Refining a minibinder against a SUEL-type lectin domain

A phenylalanine lies beside a leucine on one strand of the SUEL-type lectin domain-containing protein from Sparus aurata, making a hydrophobic patch among polar neighbours. This protein is our target, and the binder is a helical miniprotein of 69 residues. All structures and effects on binding described here come from computation rather than measurement.

Target sequence: SSRNLNFSLQIPGGTTKLHLPLHPSKSVTVPCVTPQILHTVACEHSLAFLQCGKITRSLLVIFVLGADYGRRDSSTCSINRPANHLQNTLCSRPTTKVAESCNGKSSCSVKASNSVFGDPCSDSYKYLVPSTECE

Starting binder: MTLKELIEKAKKNNGDIDDFGELYQAAQEEGMDEETLDAYAEFFQQPYSDSEQKKAFKQFLDVLEEFLQ

The patch consists of target Phe49 and Leu47. From the binder's second helix, Phe20 rests on both, Ile17 meets the leucine and Tyr24 the phenylalanine, while the backbone of Gly21 hydrogen-bonds to target Ser107 and Ser109. From the third helix, binder Phe44 makes a backbone hydrogen bond with target Leu47. Each mutant is built on and compared with the baseline, meaning the best design so far.

The first mutant combines D18N and E22D in the second helix. Binder Asp18 hydrogen-bonds through its backbone to target Ser109, while binder Glu22 has no lasting contact. Predicted binding is improved, and both mutations enter the baseline. In a shifted pose, the asparagine keeps the old bond and adds one to the backbone of target Lys111, and the new aspartate forms a salt bridge with target Lys105. Either polar link could account for the gain.

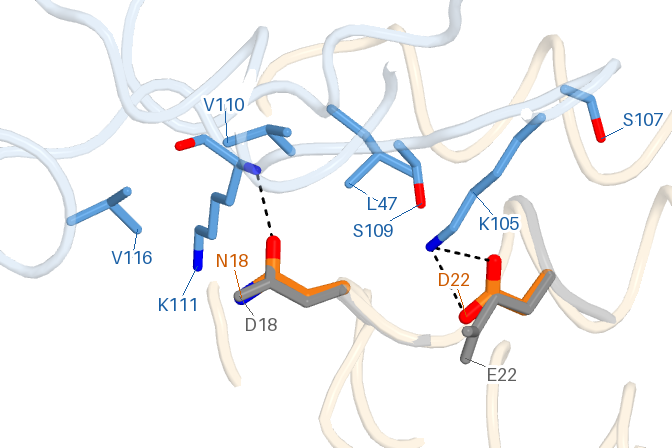
D18N and E22D near target Lys105, Ser109 and Lys111, with the old binder laid onto the new pose, old side chains gray, new ones orange and target residues blue. In every panel, a dashed line is a polar contact in that particular model; only those that persist from model to model count as bonds in the text.

Y48G removes a tyrosine from the loop between the binder's third and fourth helices, where it only grazes target His19, Leu20 and His45. This mutation improves predicted binding and is kept. The glycine makes a backbone-to-backbone hydrogen bond with target His45, probably because a small, flexible residue lets the loop settle against the target.

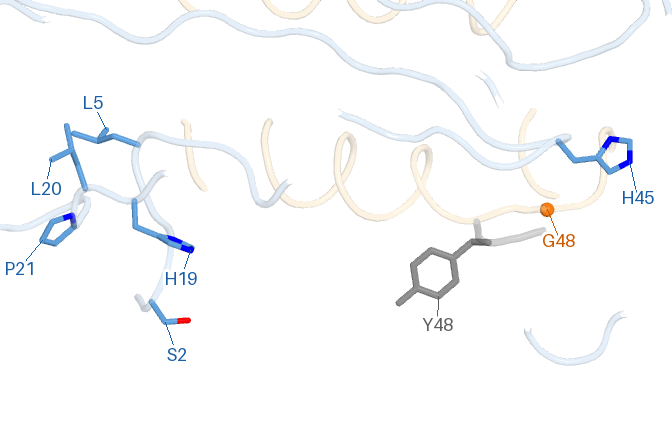
Y48G beside target His19, Leu20 and His45.

Y24H and Q25V alter neighbours in the second helix. Binder Tyr24 lies against target Phe49 and Gln51 and hydrogen-bonds to the latter, while binder Gln25 bonds to target Ser106 and Ser107. Predicted binding is greatly reduced, so the baseline stands. The histidine retains only target Phe49, and the valine leans on target Ser107. Lost hydrogen bonds at either position may be responsible.

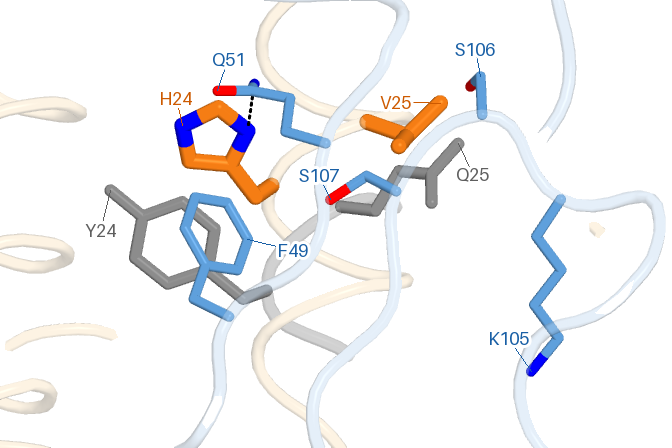
Y24H and Q25V with target Phe49, Gln51, Ser106 and Ser107.

Q25A changes the same serine-binding glutamine, this time alongside Q53D in the fourth helix, where binder Gln53 hydrogen-bonds to target Lys111 and the backbone of target His45. The result is improved predicted binding, and both mutations carry forward. The alanine keeps a backbone bond to target Ser107, and the aspartate forms a salt bridge with target Lys111. The charge pair plausibly outweighs the lost contacts with target Ser106, which appear dispensable here.

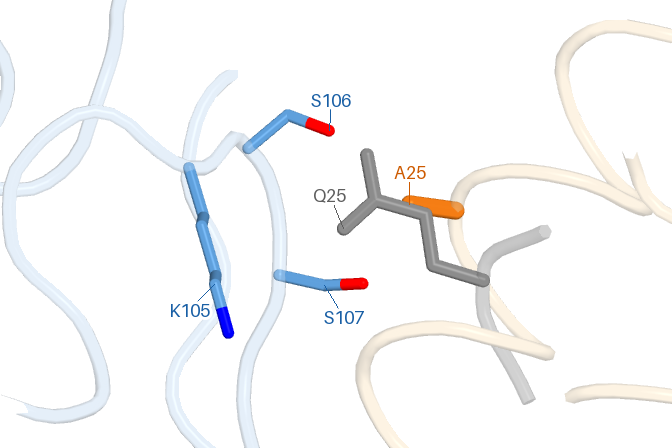
Q25A facing target Lys105, Ser106 and Ser107.

F43Y and A56G affect residues in the third and fourth helices, neither in steady contact with the target. Predicted binding is improved, making this the baseline. The pose shifts, and the tyrosine nestles among Arg3, Asn4, Leu5 and Phe7 of the target's N-terminal segment, with a backbone bond to the arginine. Binder Tyr40 and Gln46 also engage this segment, whereas the glycine only brushes it. A ring with a polar tip may suit this mixed surface, although the two mutations are not separated.

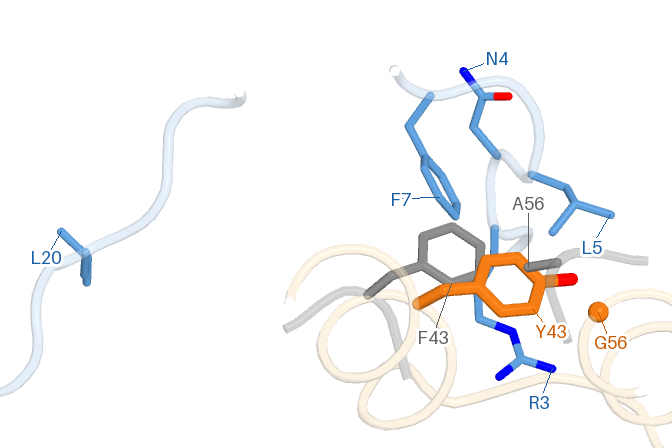
F43Y and A56G with target Arg3, Asn4, Leu5 and Phe7.

I17V and D19M return to the second helix. Binder Ile17 touches target Leu47 and Lys111, and binder Asp19 skims target Ser109. The pair improves predicted binding and joins the baseline. The valine keeps only the leucine contact, and the methionine remains peripheral. Farther away, binder Glu52 picks up target Ser1 and Arg3. The local contacts do not explain the gain.

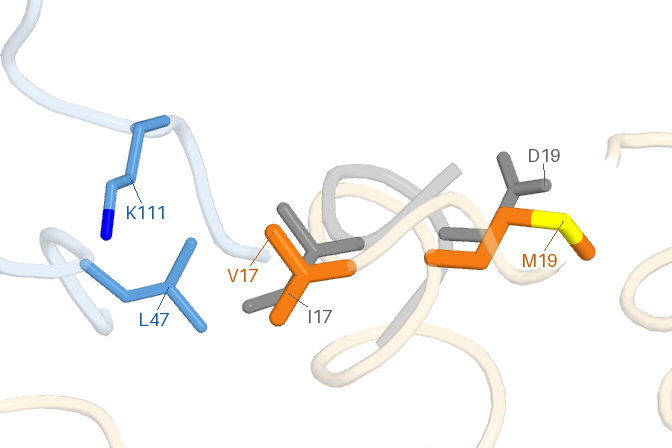
I17V and D19M with target Leu47 and Lys111.

F20W enlarges the binder ring that sits on target Leu47 and Phe49, while F67D replaces a fourth-helix phenylalanine with no regular target contact. Predicted binding is sharply reduced, and neither is kept. No reliable complex emerges, so new contacts cannot be assigned. Tryptophan may crowd the patch, or the aspartate may disturb the binder's own packing.

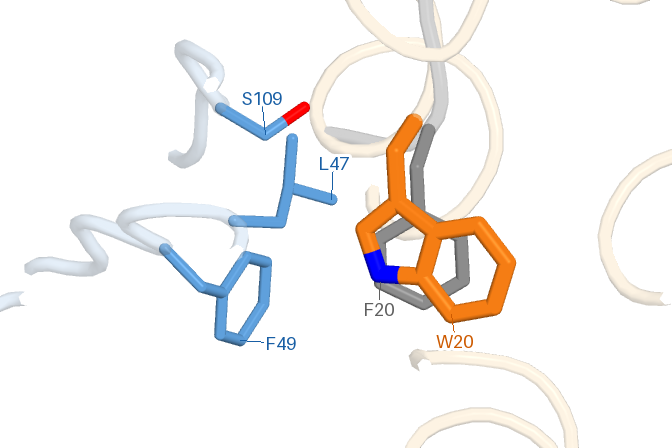
F20W laid onto the earlier pose, beside target Leu47, Phe49 and Ser109.

F20Y adds just a hydroxyl to that same ring. It comes with E35K, at a third-helix glutamate that grazes target Leu18. The baseline stays, as predicted binding is greatly reduced. The binder shifts, neither new residue holds a contact, and binder Tyr43 loses target Arg3. A hydroxyl is costly to bury without a partner, which may explain this, though the charge reversal could contribute.

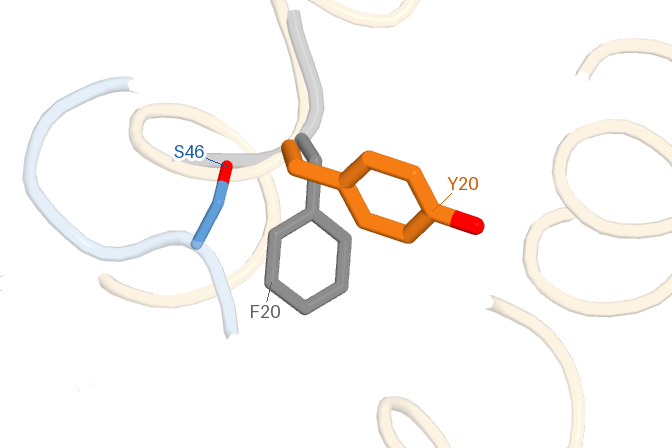
F20Y with target Ser46, the old binder laid onto the new pose.

Y43A and K55M both face the target's N-terminal segment, where binder Tyr43 lies along Arg3, Asn4, Leu5 and Phe7 and binder Lys55 touches the leucine. Predicted binding is reduced, and the mutant is set aside. Neither replacement holds on to the target, the pose moves, and binder Phe44 and Gln46 lose their backbone bonds to target Arg3. The original side chains probably help position this segment.

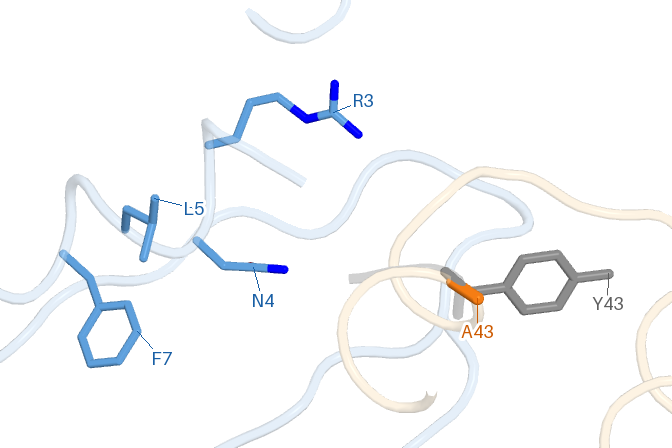
Y43A opposite target Arg3, Asn4, Leu5 and Phe7.

Y43A next removes the same ring in company with V17W, at the binder valine that touches target Leu47. Here predicted binding is greatly reduced, and the baseline remains. The tryptophan spreads over target Ser46, Leu47 and Lys111, but the alanine keeps only a backbone bond to target Arg3, and binder Glu52 and Lys55 lose contacts with the target's N-terminal segment. Extra contact in one place apparently cannot repay these losses, and the bulk may itself do harm.

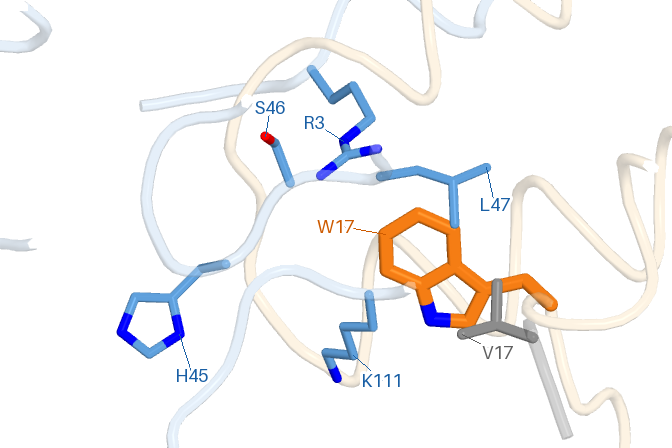
V17W against target Ser46, Leu47 and Lys111.

A39L enlarges a third-helix alanine touching target Phe7, and Q46T shortens a loop glutamine that lies against target Arg3 and makes a backbone bond to it. Predicted binding is essentially unchanged, and the mutations are not adopted. The leucine has no steady partner, and the threonine only skims target His45 and Ser46. The original contacts therefore seem to contribute little.

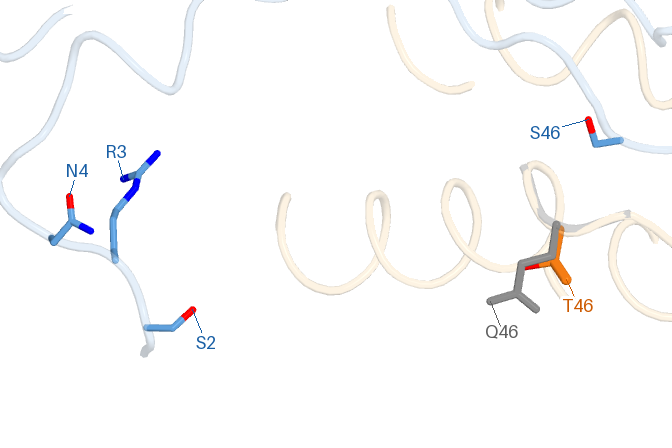
Q46T near target Arg3, Asn4 and Ser46.

F20K replaces the binder ring on target Leu47 and Phe49, while E34H changes a third-helix glutamate at the fringe of target Lys54. With predicted binding greatly reduced, both are discarded. The binder cannot be placed with confidence. A charged lysine is probably a poor match for the hydrophobic patch, although its effect is not isolated.

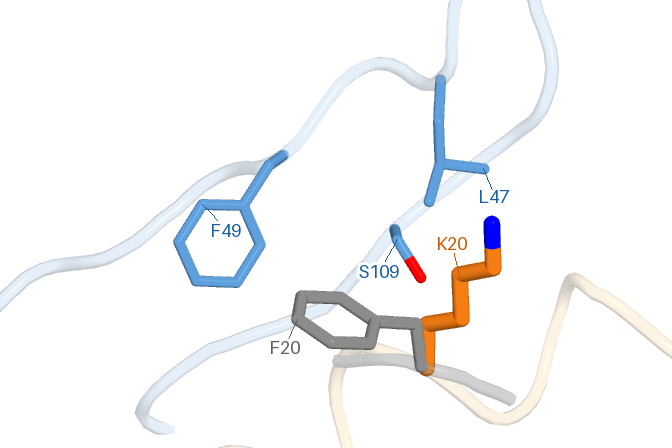
F20K laid onto the earlier pose, with target Leu47, Phe49 and Ser109.

E35P and E52R replace two binder glutamates. The first grazes target Leu18, and the second touches target Ser1 and Arg3, hydrogen-bonding to the serine. This reduces predicted binding, leaving the baseline in place. Neither new residue keeps a contact, and in the shifted pose binder Ala39 and Tyr40 leave target Phe7. The arginine may be repelled by target Arg3, and proline may distort the third helix.

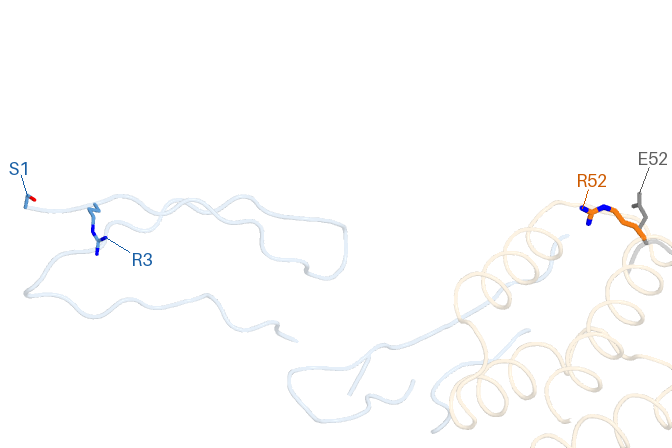
E52R with target Ser1 and Arg3.

Y43N and K55V revisit the binder tyrosine lying along the target's N-terminal segment and the binder lysine touching target Leu5. Predicted binding is severely reduced, and the mutant is dropped. It yields no trustworthy pose. Asparagine is polar but, like alanine, lacks a broad ring, which suggests that polarity alone cannot stand in for tyrosine. The valine may share the blame.

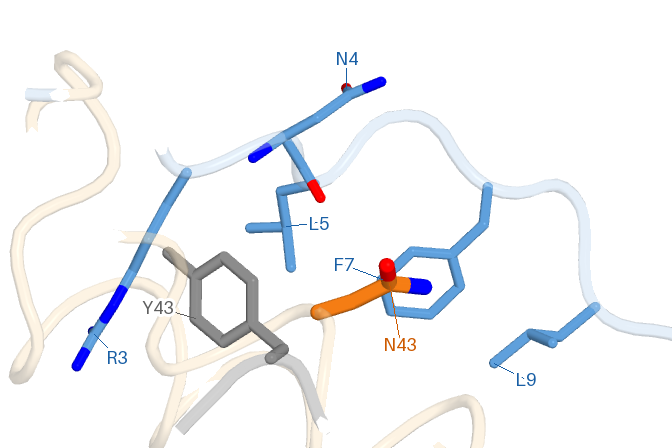
Y43N laid onto the earlier pose, near target Arg3, Asn4, Leu5 and Phe7.

D22Y and D38Q change binder aspartates in the second and third helices that form salt bridges with target Lys105 and Lys54, respectively. Predicted binding is greatly reduced, so both aspartates stay. The placement of this mutant is too uncertain to read contacts from. Losing the charge pairs is a likely cause, though their separate worth is unknown.

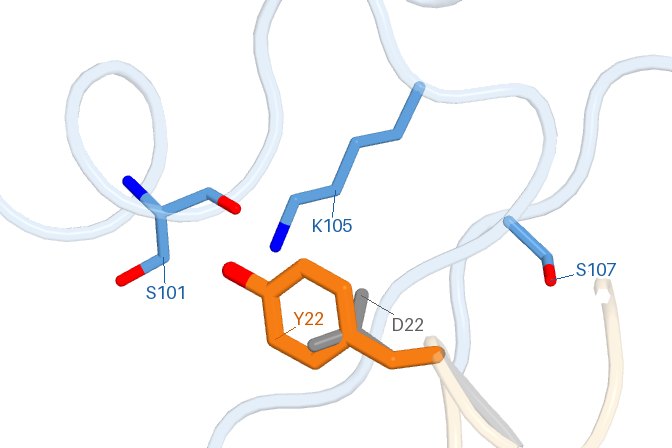
D22Y laid onto the earlier pose, beside target Ser101, Lys105 and Ser107.

G48E gives a side chain to the loop glycine bonded to target His45, and Q59A trims a fourth-helix glutamine that brushes target Leu5 and Phe7. The mutant shows reduced predicted binding and is not retained. The glutamate preserves the backbone bond and reaches target Arg3, but binder Tyr43, Phe44 and Glu52 lose contacts with the target's N-terminal segment. Since glycine also fares better than tyrosine, a side chain here may hinder the surrounding fit.

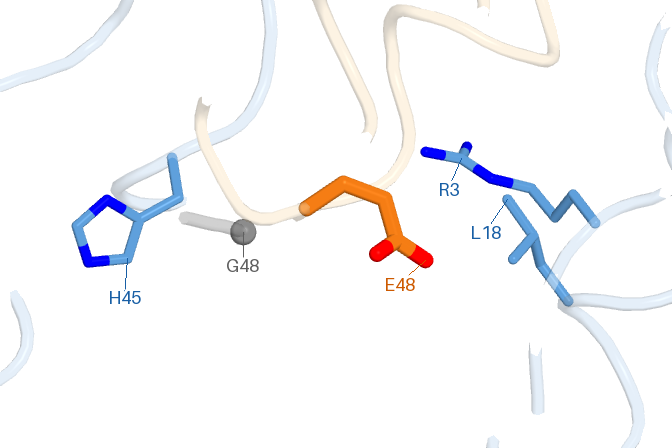
G48E with target Arg3, Leu18 and His45.

E34I alters the binder glutamate bordering target Lys54, and P47K replaces the loop proline resting on target His45 and Ser46. Predicted binding is reduced, and the baseline holds. The isoleucine finds no steady partner, while the lysine ends up near target Arg81. Repulsion between these positive charges, or loss of the proline's rigid fit, could explain the decline.

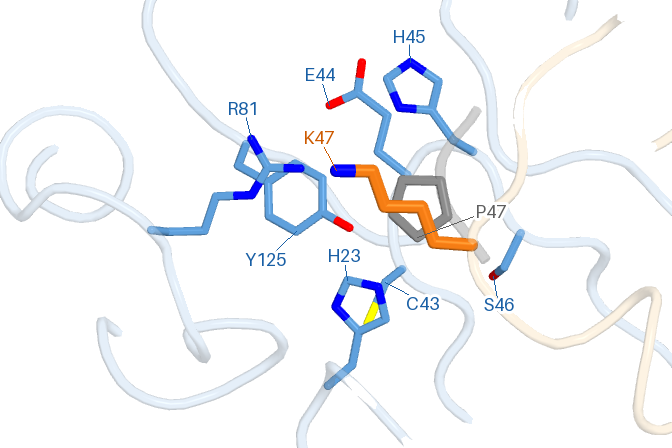
P47K among target His45, Ser46 and Arg81.

F20Y and Y24I change two binder rings together, the first lying on target Leu47 and Phe49, the second on target Phe49 and Gln51. Predicted binding is greatly reduced, and neither mutation is kept. No dependable pose is found. The result fits the earlier mutants at both positions, suggesting that the patch prefers the original aromatic pair.

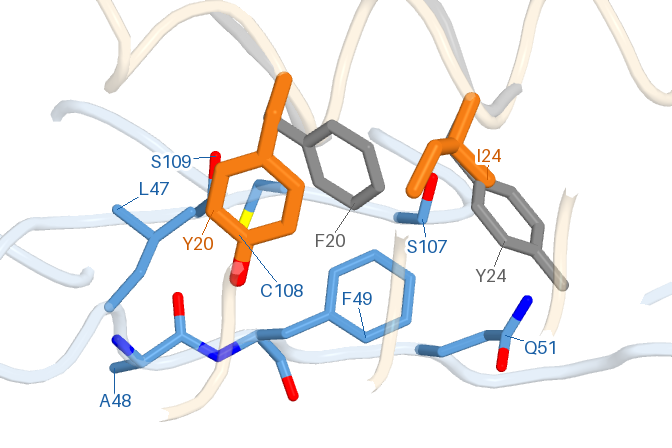
F20Y and Y24I laid onto the earlier pose, with target Leu47, Phe49 and Gln51.

The best design overall is the baseline reached with I17V and D19M, which also carries D18N, E22D, Q25A, F43Y, Y48G, Q53D and A56G. Its predicted binding is greatly improved over the start, and its interface is modelled with confidence.

Final binder: MTLKELIEKAKKNNGDVNMFGDLYAAAQEEGMDEETLDAYAEYFQQPGSDSEDKKGFKQFLDVLEEFLQ

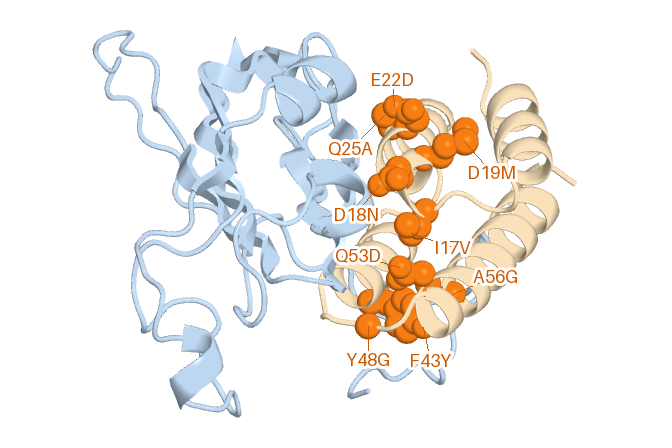
The final complex, with the target pale blue, the binder pale orange and side chains that differ from the start as orange spheres.

The predictions favor a binder that covers target Leu47 and Phe49 with phenylalanine at binder position 20, tyrosine at 24 and a modest aliphatic residue at 17. They also favor holding the target's N-terminal segment with binder Tyr43, supported by binder Glu52 and Lys55. In the loop, binder Pro47 and Gly48 suit the surface around target His45. Aspartates at binder positions 22, 38 and 53 complement target Lys105, Lys54 and Lys111, respectively, with the last aspartate also pairing with target Arg3.

Because most mutations come in pairs, the cautions are firmest where a position recurs. The predictions disfavor a larger or more polar residue at binder position 20, replacement of the tyrosine at 24, and loss of the ring at 43. More tentatively, they argue against a large side chain at 48, positive charge at 47 or 52, and removing the acids at 22 and 38 together.